The binder covers a largely helical surface on an HTH arsR-type domain-containing protein from Aquaspirillum sp. LM1. Hydrophobic side chains from near both ends of the target sequence form this patch, with polar and acidic residues alongside them.

Target sequence: MNHNIVMKMFAALGQDSRLSIYQLVVEAGAAGLSAGKIGEHLTIAQTTLSFHLKELVHSGLLQSRQHGKFVIYTANPAALQTAIAFLSGLGTAPPEK

The binder is a 63-residue miniprotein with three helices, which starts as: DPITKKLSKFFKELAPLLKKYFKAEKGGKSEEEVEKILREIKKLMSELTEEEKKILMKILRKV

In silico complex, binder last:
């Protein structure tokens, strides 16, 4: 059952900077963004950004890959969509007794 | 950004409520207990405005 992963994703987005980072990386699409570009766009220090990026990758919301000397971050919107679709399905009421 | 702050707060509050809901459902709690937790989740979701829901859907890339 994936409920722990769903809760980890929502918990990871429960911080202003991490939500902003996720949104920015989603908008970048498959091309993704380097940590340098993310920090430049959001005016976040690289040491703080590194911590937030690790949290987002561990939650499954972001993925990272090596591209030359850069690490490129991409979003996994399908994972969050699945979590939100699950949330929208809550309250499919059991039959009344 | 006040919208980002509200949405991050929504996610911060949502995660523990979902954990509570899953535990209650799996643990065989009464329907009343499960429904009470579900009402809390739905109340939290209803506190988002239509604009905030649109921004949330943009983050999801749901079209």
């Amino acid at each position: 059952m994936n409920h722990n992963i769903v809760m980890k994703m929502f918990a990871a987005l429960g911080q202003d900077s991490r939500l902003s980072i996720y949104q920015l990386v989603v908008e970048a699409g498959a091309a993704g963004l380097s940590a340098g570009k993310i920090g430049e766009h959001l005016t976040i220090a690289q040491t703080t950004l590194s911590f937030h990026l690790k949290e987002l990758v561990h939650s499954g919301l972001l993925q990272s890959r090596q591209h030359g000397k850069f690490v490129i971050y991409t979003a996994n919107p399908a994972a969050l969509q699945t979590a939100i679709a699950f949330l929208s399905g809550l309250g499919t009421a059991p039959p009344e007794k | 950004d006040p919208i980002t702050k509200k949405l991050s707060k929504f996610f911060k509050e949502l995660a523990p409520l979902l954990k509570k809901y899953f535990k209650a459902e799996k643990g065989g709690k009464s329907e009343e207990e499960v429904e009470k937790i579900l009402r809390e989740i739905k109340k939290l979701m209803s506190e988002l405005t239509e604009e905030e829901k649109k921004i949330l859907m943009k983050i999801l890339r749901k079209v």

All structures and binding outcomes here are computed, so however reasonable they look, none has been measured. Each round makes one or more swaps in the best design so far, and these are dropped unless noted as kept.

## Round 1: Positions 15, 59 and 61

What does Ala15Tyr/Ile59Gln/Arg61Asn do to the binder?

Result: Predicted binding is about the same. In helix 1, Tyr15 touches target Met7 and Ala11, where alanine met Phe10 and Ala11. In helix 3, Gln59 gives up isoleucine's packing against target Leu19, Tyr22 and Gln23, while nearby Asn61 settles against target Gln81. Gains and losses may cancel.

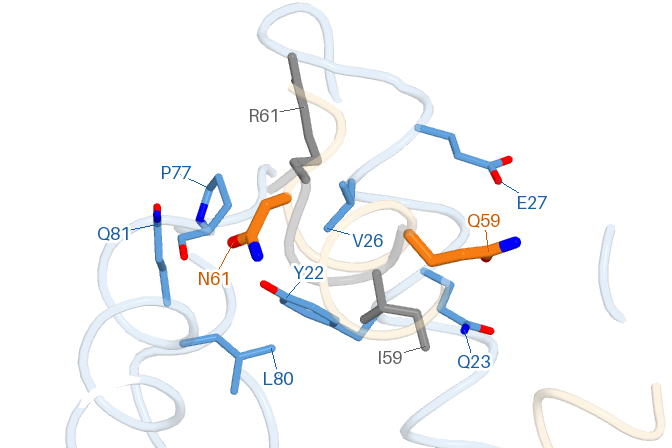
Ile59Gln/Arg61Asn near target Tyr22, Gln23 and Gln81, with old side chains in gray, new ones in orange and target residues in blue. Here and below, any dashes link polar atoms that lie close in one sampled model; only those that persist from model to model count as bonds in the text.

## Round 2: Three aromatic rings

How does the binder fare with Thr4Phe/Leu14Trp/Arg61Trp?

Result: It scores far below the best design so far. Beforehand, Thr4 rests against target Asp16 and Leu19, and Leu14 against target Phe10 and Leu87. The variant cannot be placed reliably on the target, so its contacts offer no explanation.

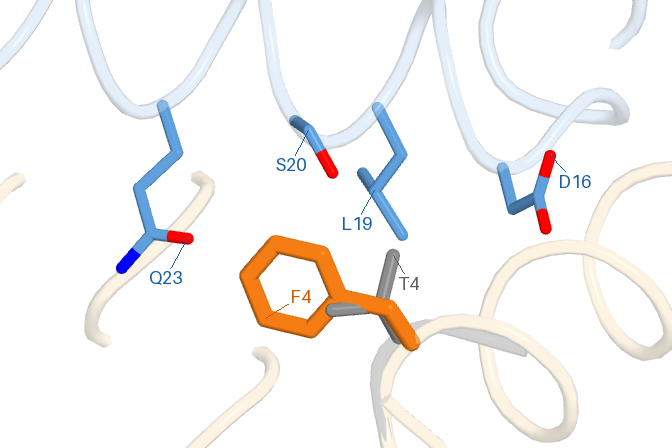
Thr4Phe beside target Asp16, Leu19, Ser20 and Gln23.

## Round 3: Positions 11, 59 and 62

What follows from Phe11Trp/Ile59Leu/Lys62His?

Result: The combination is predicted to impair binding. Trp11 still meets target Phe10 and Leu13 but trades Leu19 for Ile84. Leu59 keeps isoleucine's partners, and position 62 only grazes the target either way. That makes Trp11 a suspect, though this round does not isolate it.

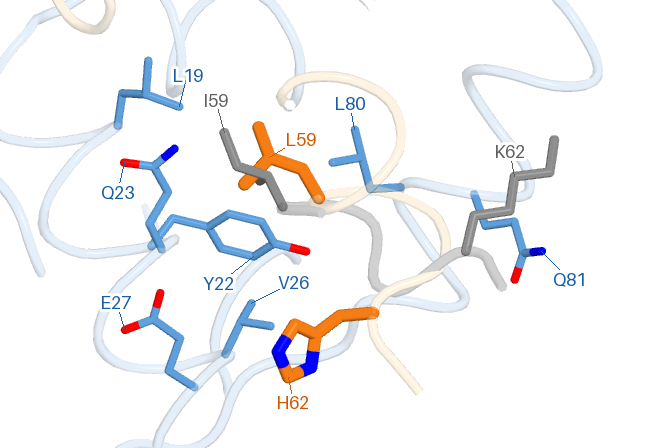
Ile59Leu/Lys62His near target Leu19, Tyr22, Gln23 and Val26.

## Round 4: Arginine at position 5

Does Lys5Arg, which keeps a positive charge in helix 1, matter?

Result: The design scores about level. Lysine already touches target Asp16, and arginine adds a salt bridge to it. Competition from water may leave that pairing with little net value.

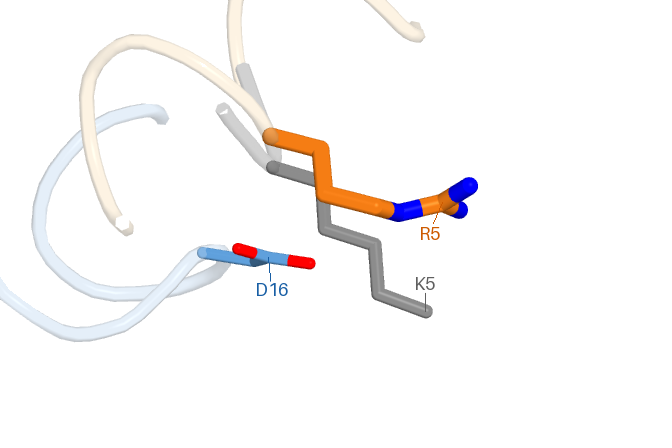
Lys5Arg next to target Asp16.

## Round 5: A charge reversal

What happens with Lys19Asp, farther along helix 1?

Result: Predicted binding hardly moves. Lysine lies against target Met7, which the shorter aspartate only brushes. Neither that contact nor the positive charge seems essential.

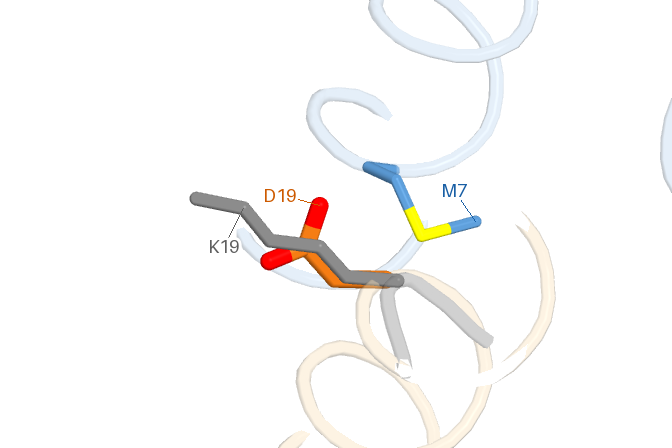
Lys19Asp next to target Met7.

## Round 6: Tryptophan at position 11

What does Phe11Trp do alone?

Result: The variant is predicted to bind more weakly. As in round 3, the ring keeps target Phe10 and Leu13 and exchanges Leu19 for Ile84. The larger indole probably fits this hydrophobic spot less well than phenylalanine does.

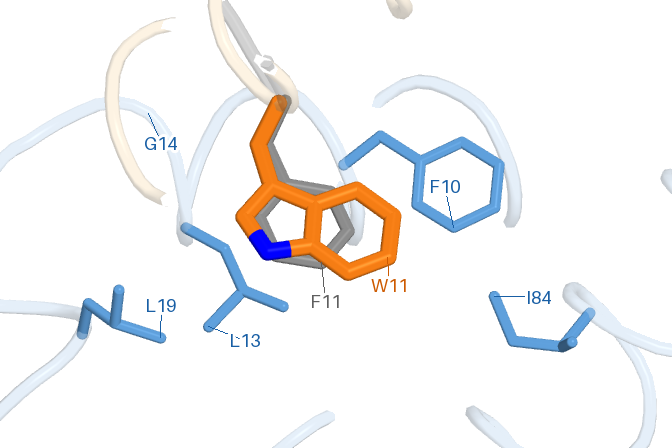
Phe11Trp among target Phe10, Leu13, Leu19 and Ile84.

## Round 7: An amide at position 8

How does Ser8Asn play out in helix 1?

Result: It underperforms in silico. Serine sits against target Gly14 and Gln15 and hydrogen-bonds to Asp16. Asparagine bonds instead to the target backbone at Leu13, Gly14 and Gln15. Those bonds may not repay the cost of fitting a larger polar group so close to the backbone.

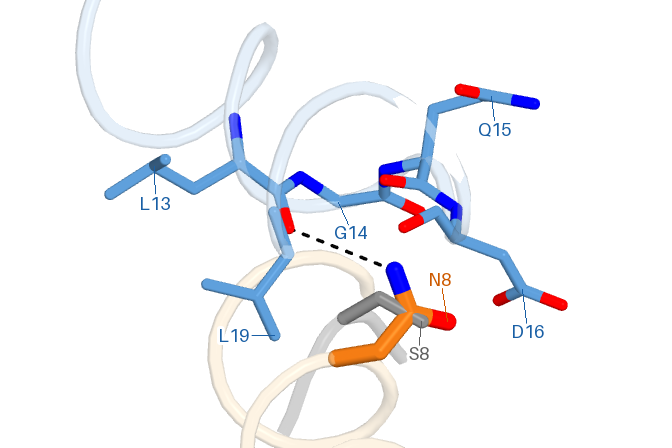
Ser8Asn beside target Leu13, Gly14, Gln15 and Asp16.

## Round 8: Tryptophan at position 14

What is the effect of Leu14Trp by itself?

Result: It is predicted to impair binding severely. Tryptophan touches target Phe10 and Leu87 just as leucine does, so the contacts alone do not explain the drop. Crowding is a plausible cause, and this swap could account for round 2 as well.

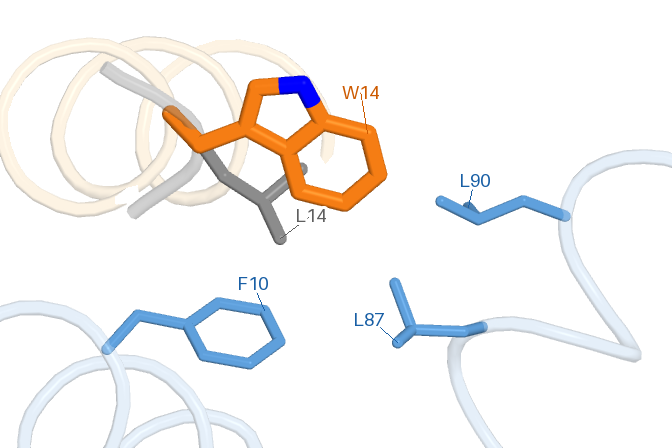
Leu14Trp with target Phe10, Leu87 and Leu90.

## Round 9: Positions 14, 22 and 45

Where does Leu14Val/Phe22Leu/Met45Gln leave the design?

Result: It scores roughly where it did. Val14 retains target Phe10 and Leu87, and Gln45 in helix 2 takes over methionine's contact with that leucine. Leu22 holds target His3 and Met7 but loses Phe86. In this company, a smaller side chain at 14 appears acceptable.

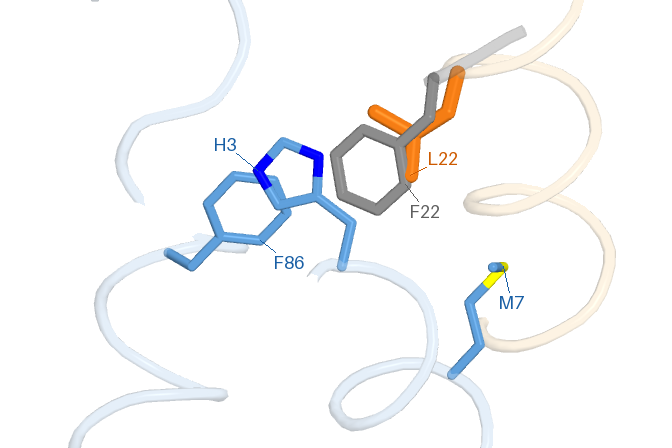
Phe22Leu near target His3, Met7 and Phe86.

## Round 10: One swap in each helix

What comes of Ala15Val/Lys42His/Ile59Leu?

Result: The trio is predicted to improve binding, and all three swaps are kept. Val15 offers target Phe10 and Ala11 more hydrophobic surface than alanine did. His42, like lysine, only skims target Leu90, while Leu59 keeps target Tyr22 and Gln23 but leaves Leu19. Snugger packing by valine could explain the gain, but no swap is tested alone.

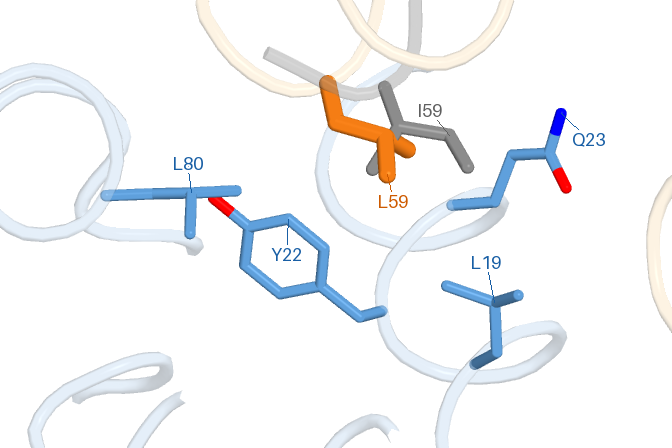
Ile59Leu with target Leu19, Tyr22, Gln23 and Leu80.

## Round 11: Positions 12, 14 and 35

How does the updated binder respond to Lys12Tyr/Leu14Phe/Glu35Leu?

Result: It underperforms the best design so far in silico. Tyr12 meets target Gly14 as lysine did, and position 35 has no lasting contact either way. Phe14 adds target Leu90 to Phe10 and Leu87, while binder Met45 loses target Leu87. Excess bulk at 14 would agree with round 8, though the other swaps may contribute.

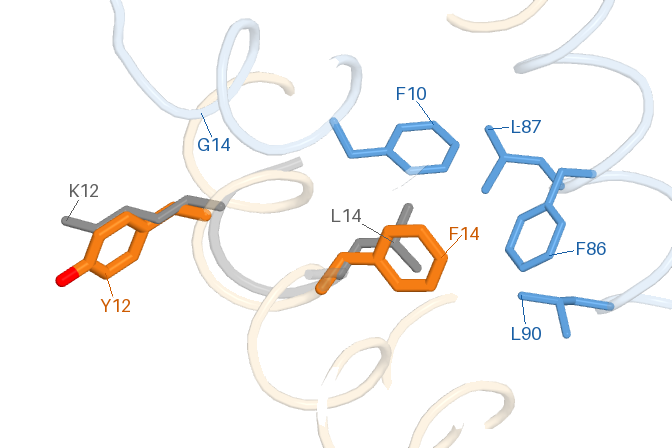
Lys12Tyr/Leu14Phe near target Phe10, Gly14, Leu87 and Leu90.

## Round 12: Glycine at position 18

What does Leu18Gly do in helix 1?

Result: Weaker binding is predicted. Leucine covers target Met7 and Phe10, whereas glycine scarcely reaches Met7. Binder Leu14 and Met45 also lose target Leu87, and binder Leu38 loses target Leu90. Glycine probably leaves a cavity and may loosen the helix.

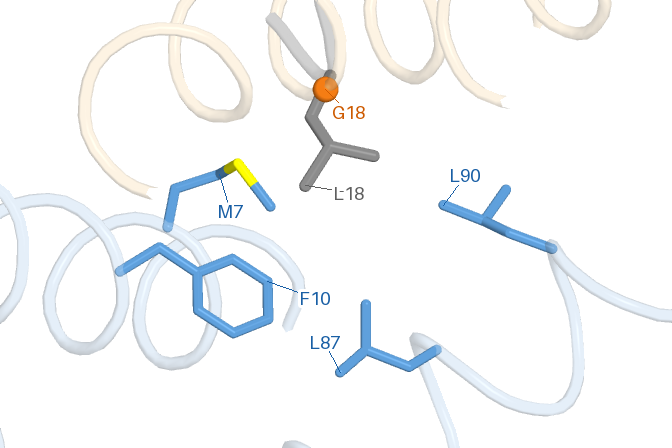
Leu18Gly with target Met7, Phe10, Leu87 and Leu90.

## Round 13: Histidine at position 39

Does Arg39His, in helix 2, make a difference?

Result: Little changes in silico. Neither side chain makes a persistent contact with the target, which likely explains the indifference.

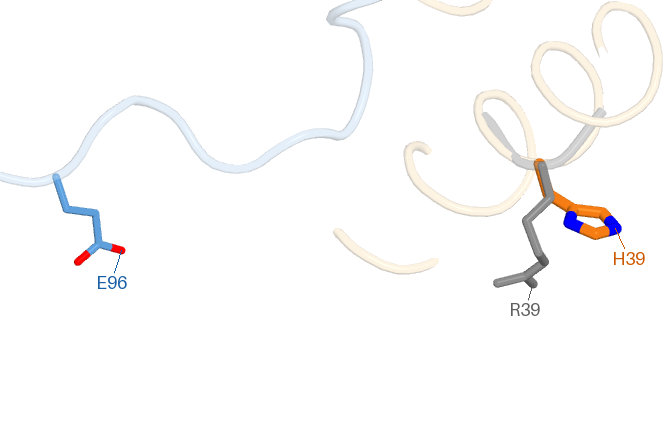
Arg39His shown with target Glu96.

## Round 14: Threonine at position 7

What about Leu7Thr, early in helix 1?

Result: Predicted binding holds steady. Threonine rests against target Leu19, which leucine only grazed. Binder Ser8 loses its hydrogen bond to target Asp16 but stays in contact, suggesting that losing this bond is not the whole story in round 7.

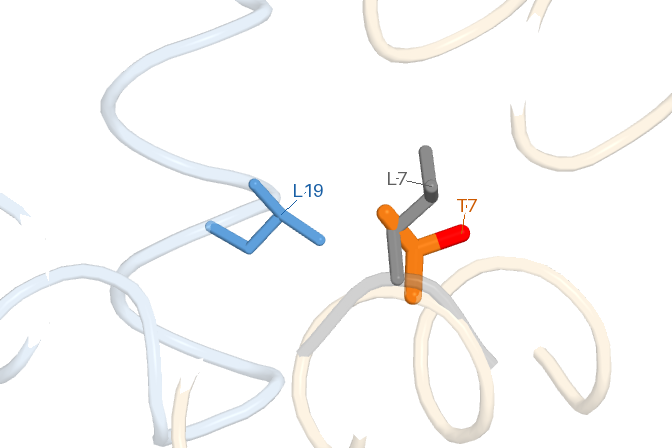
Leu7Thr next to target Leu19.

## Round 15: Leucine at position 22

How does Phe22Leu fare on its own, late in helix 1?

Result: It scores on a par with the best design so far. Leucine keeps target His3 but loses Met7 and Phe86, so the ring's extra reach seems to add little, consistent with round 9.

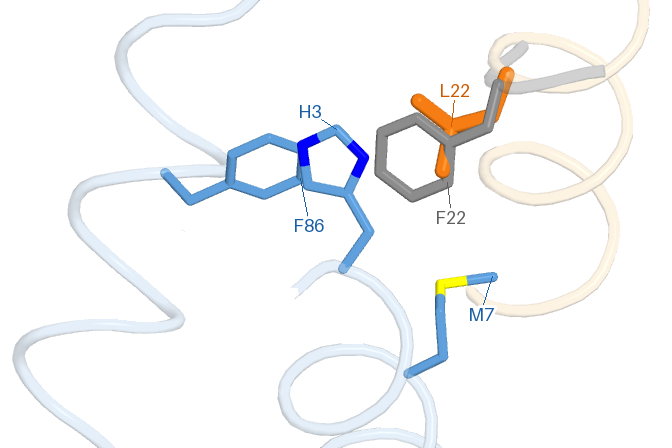
Phe22Leu beside target His3, Met7 and Phe86.

## Round 16: Methionine at position 60

What does Leu60Met do in helix 3?

Result: The design is predicted to bind much more tightly, and the swap is kept. Methionine touches target Leu80, Gln81 and Ile84 as leucine did, though a backbone hydrogen bond to Gln81 disappears. Elsewhere, binder Leu18 gains target Leu87 and binder Val63 gains target Val26. The local contacts do not explain so large a gain, but the flexible, unbranched side chain may let the binder seat better.

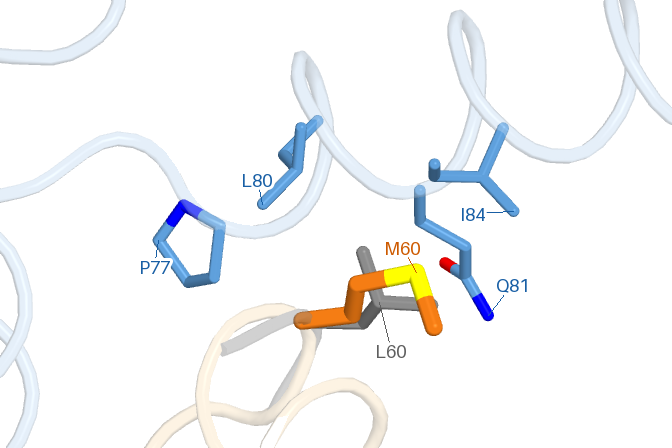
Leu60Met among target Pro77, Leu80, Gln81 and Ile84.

## Round 17: Positions 11, 38 and 59

What is the outcome of Phe11Leu/Leu38Ile/Leu59Tyr?

Result: The variant scores far below the best design so far. Leu11 still meets target Phe10 and Leu13, and Ile38 still meets target Leu90 and Gly91. Tyr59 loses both packing and a backbone hydrogen bond with target Tyr22, and now lies against Gln23 and Glu27. Binder Leu18 loses target Met7 and Leu87. Too little bulk at 11 or too much at 59 could be responsible, but the effects cannot be separated.

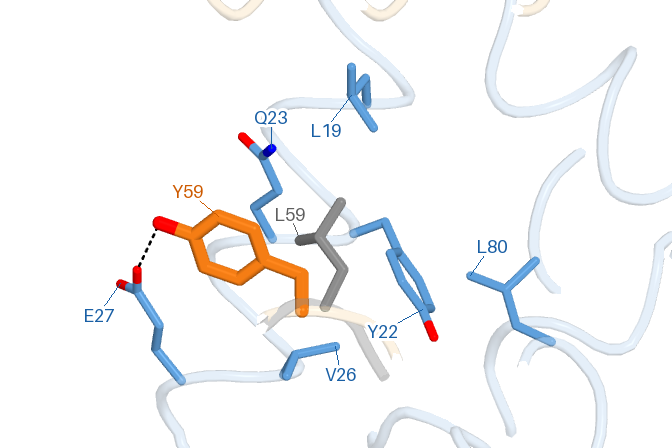
Leu59Tyr near target Tyr22, Gln23 and Glu27.

## Round 18: Position 5 in a new background

Does Lys5Arg behave differently alongside the swaps now in place?

Result: Predicted binding is again essentially unchanged. Here lysine and arginine alike only brush target Asp16, and the salt bridge of round 4 does not appear.

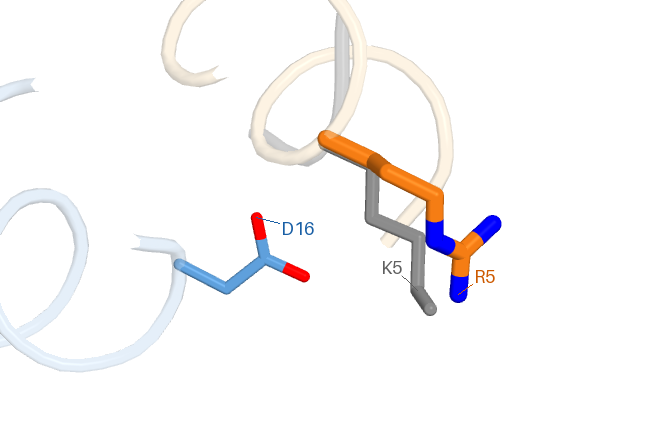
Lys5Arg with target Asp16.

## The overall best design

The design from round 16 carries Ala15Val/Lys42His/Ile59Leu/Leu60Met. It scores far above the start, and its interface is modelled with confidence.

Final sequence: DPITKKLSKFFKELVPLLKKYFKAEKGGKSEEEVEKILREIHKLMSELTEEEKKILMKLMRKV

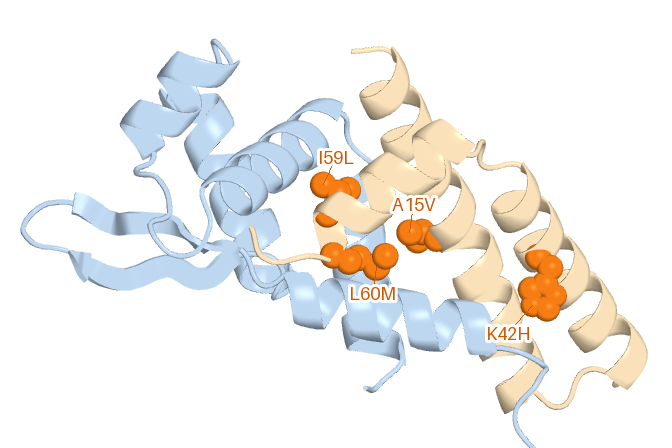
The whole final complex, with the target pale blue, the binder pale orange and side chains that differ from the start as orange spheres.

## What this target wants from a binder

The predictions favor well-sized hydrophobic side chains along helix 1, gathered around target Phe10. That means phenylalanine at binder position 11, a modest aliphatic residue such as leucine at 14, and leucine at 18. Nearby, a small serine at 8 suits the target loop at Gly14 and Gln15.

On helix 3, methionine at 60, facing target Leu80, Gln81 and Ile84, gives the clearest predicted gain. Binder Val15, His42 and Leu59 are favored as a set, while positions 5, 7, 19, 22 and 39 tolerate the swaps tried.

The predictions argue against tryptophan at 11 and especially at 14, asparagine at 8, and glycine at 18. Phenylalanine at 14, leucine at 11 and tyrosine at 59 are also suspect, though they appear only in combinations. On this surface, the predictions seem to reward hydrophobic fit more than added bulk or extra polar bonds.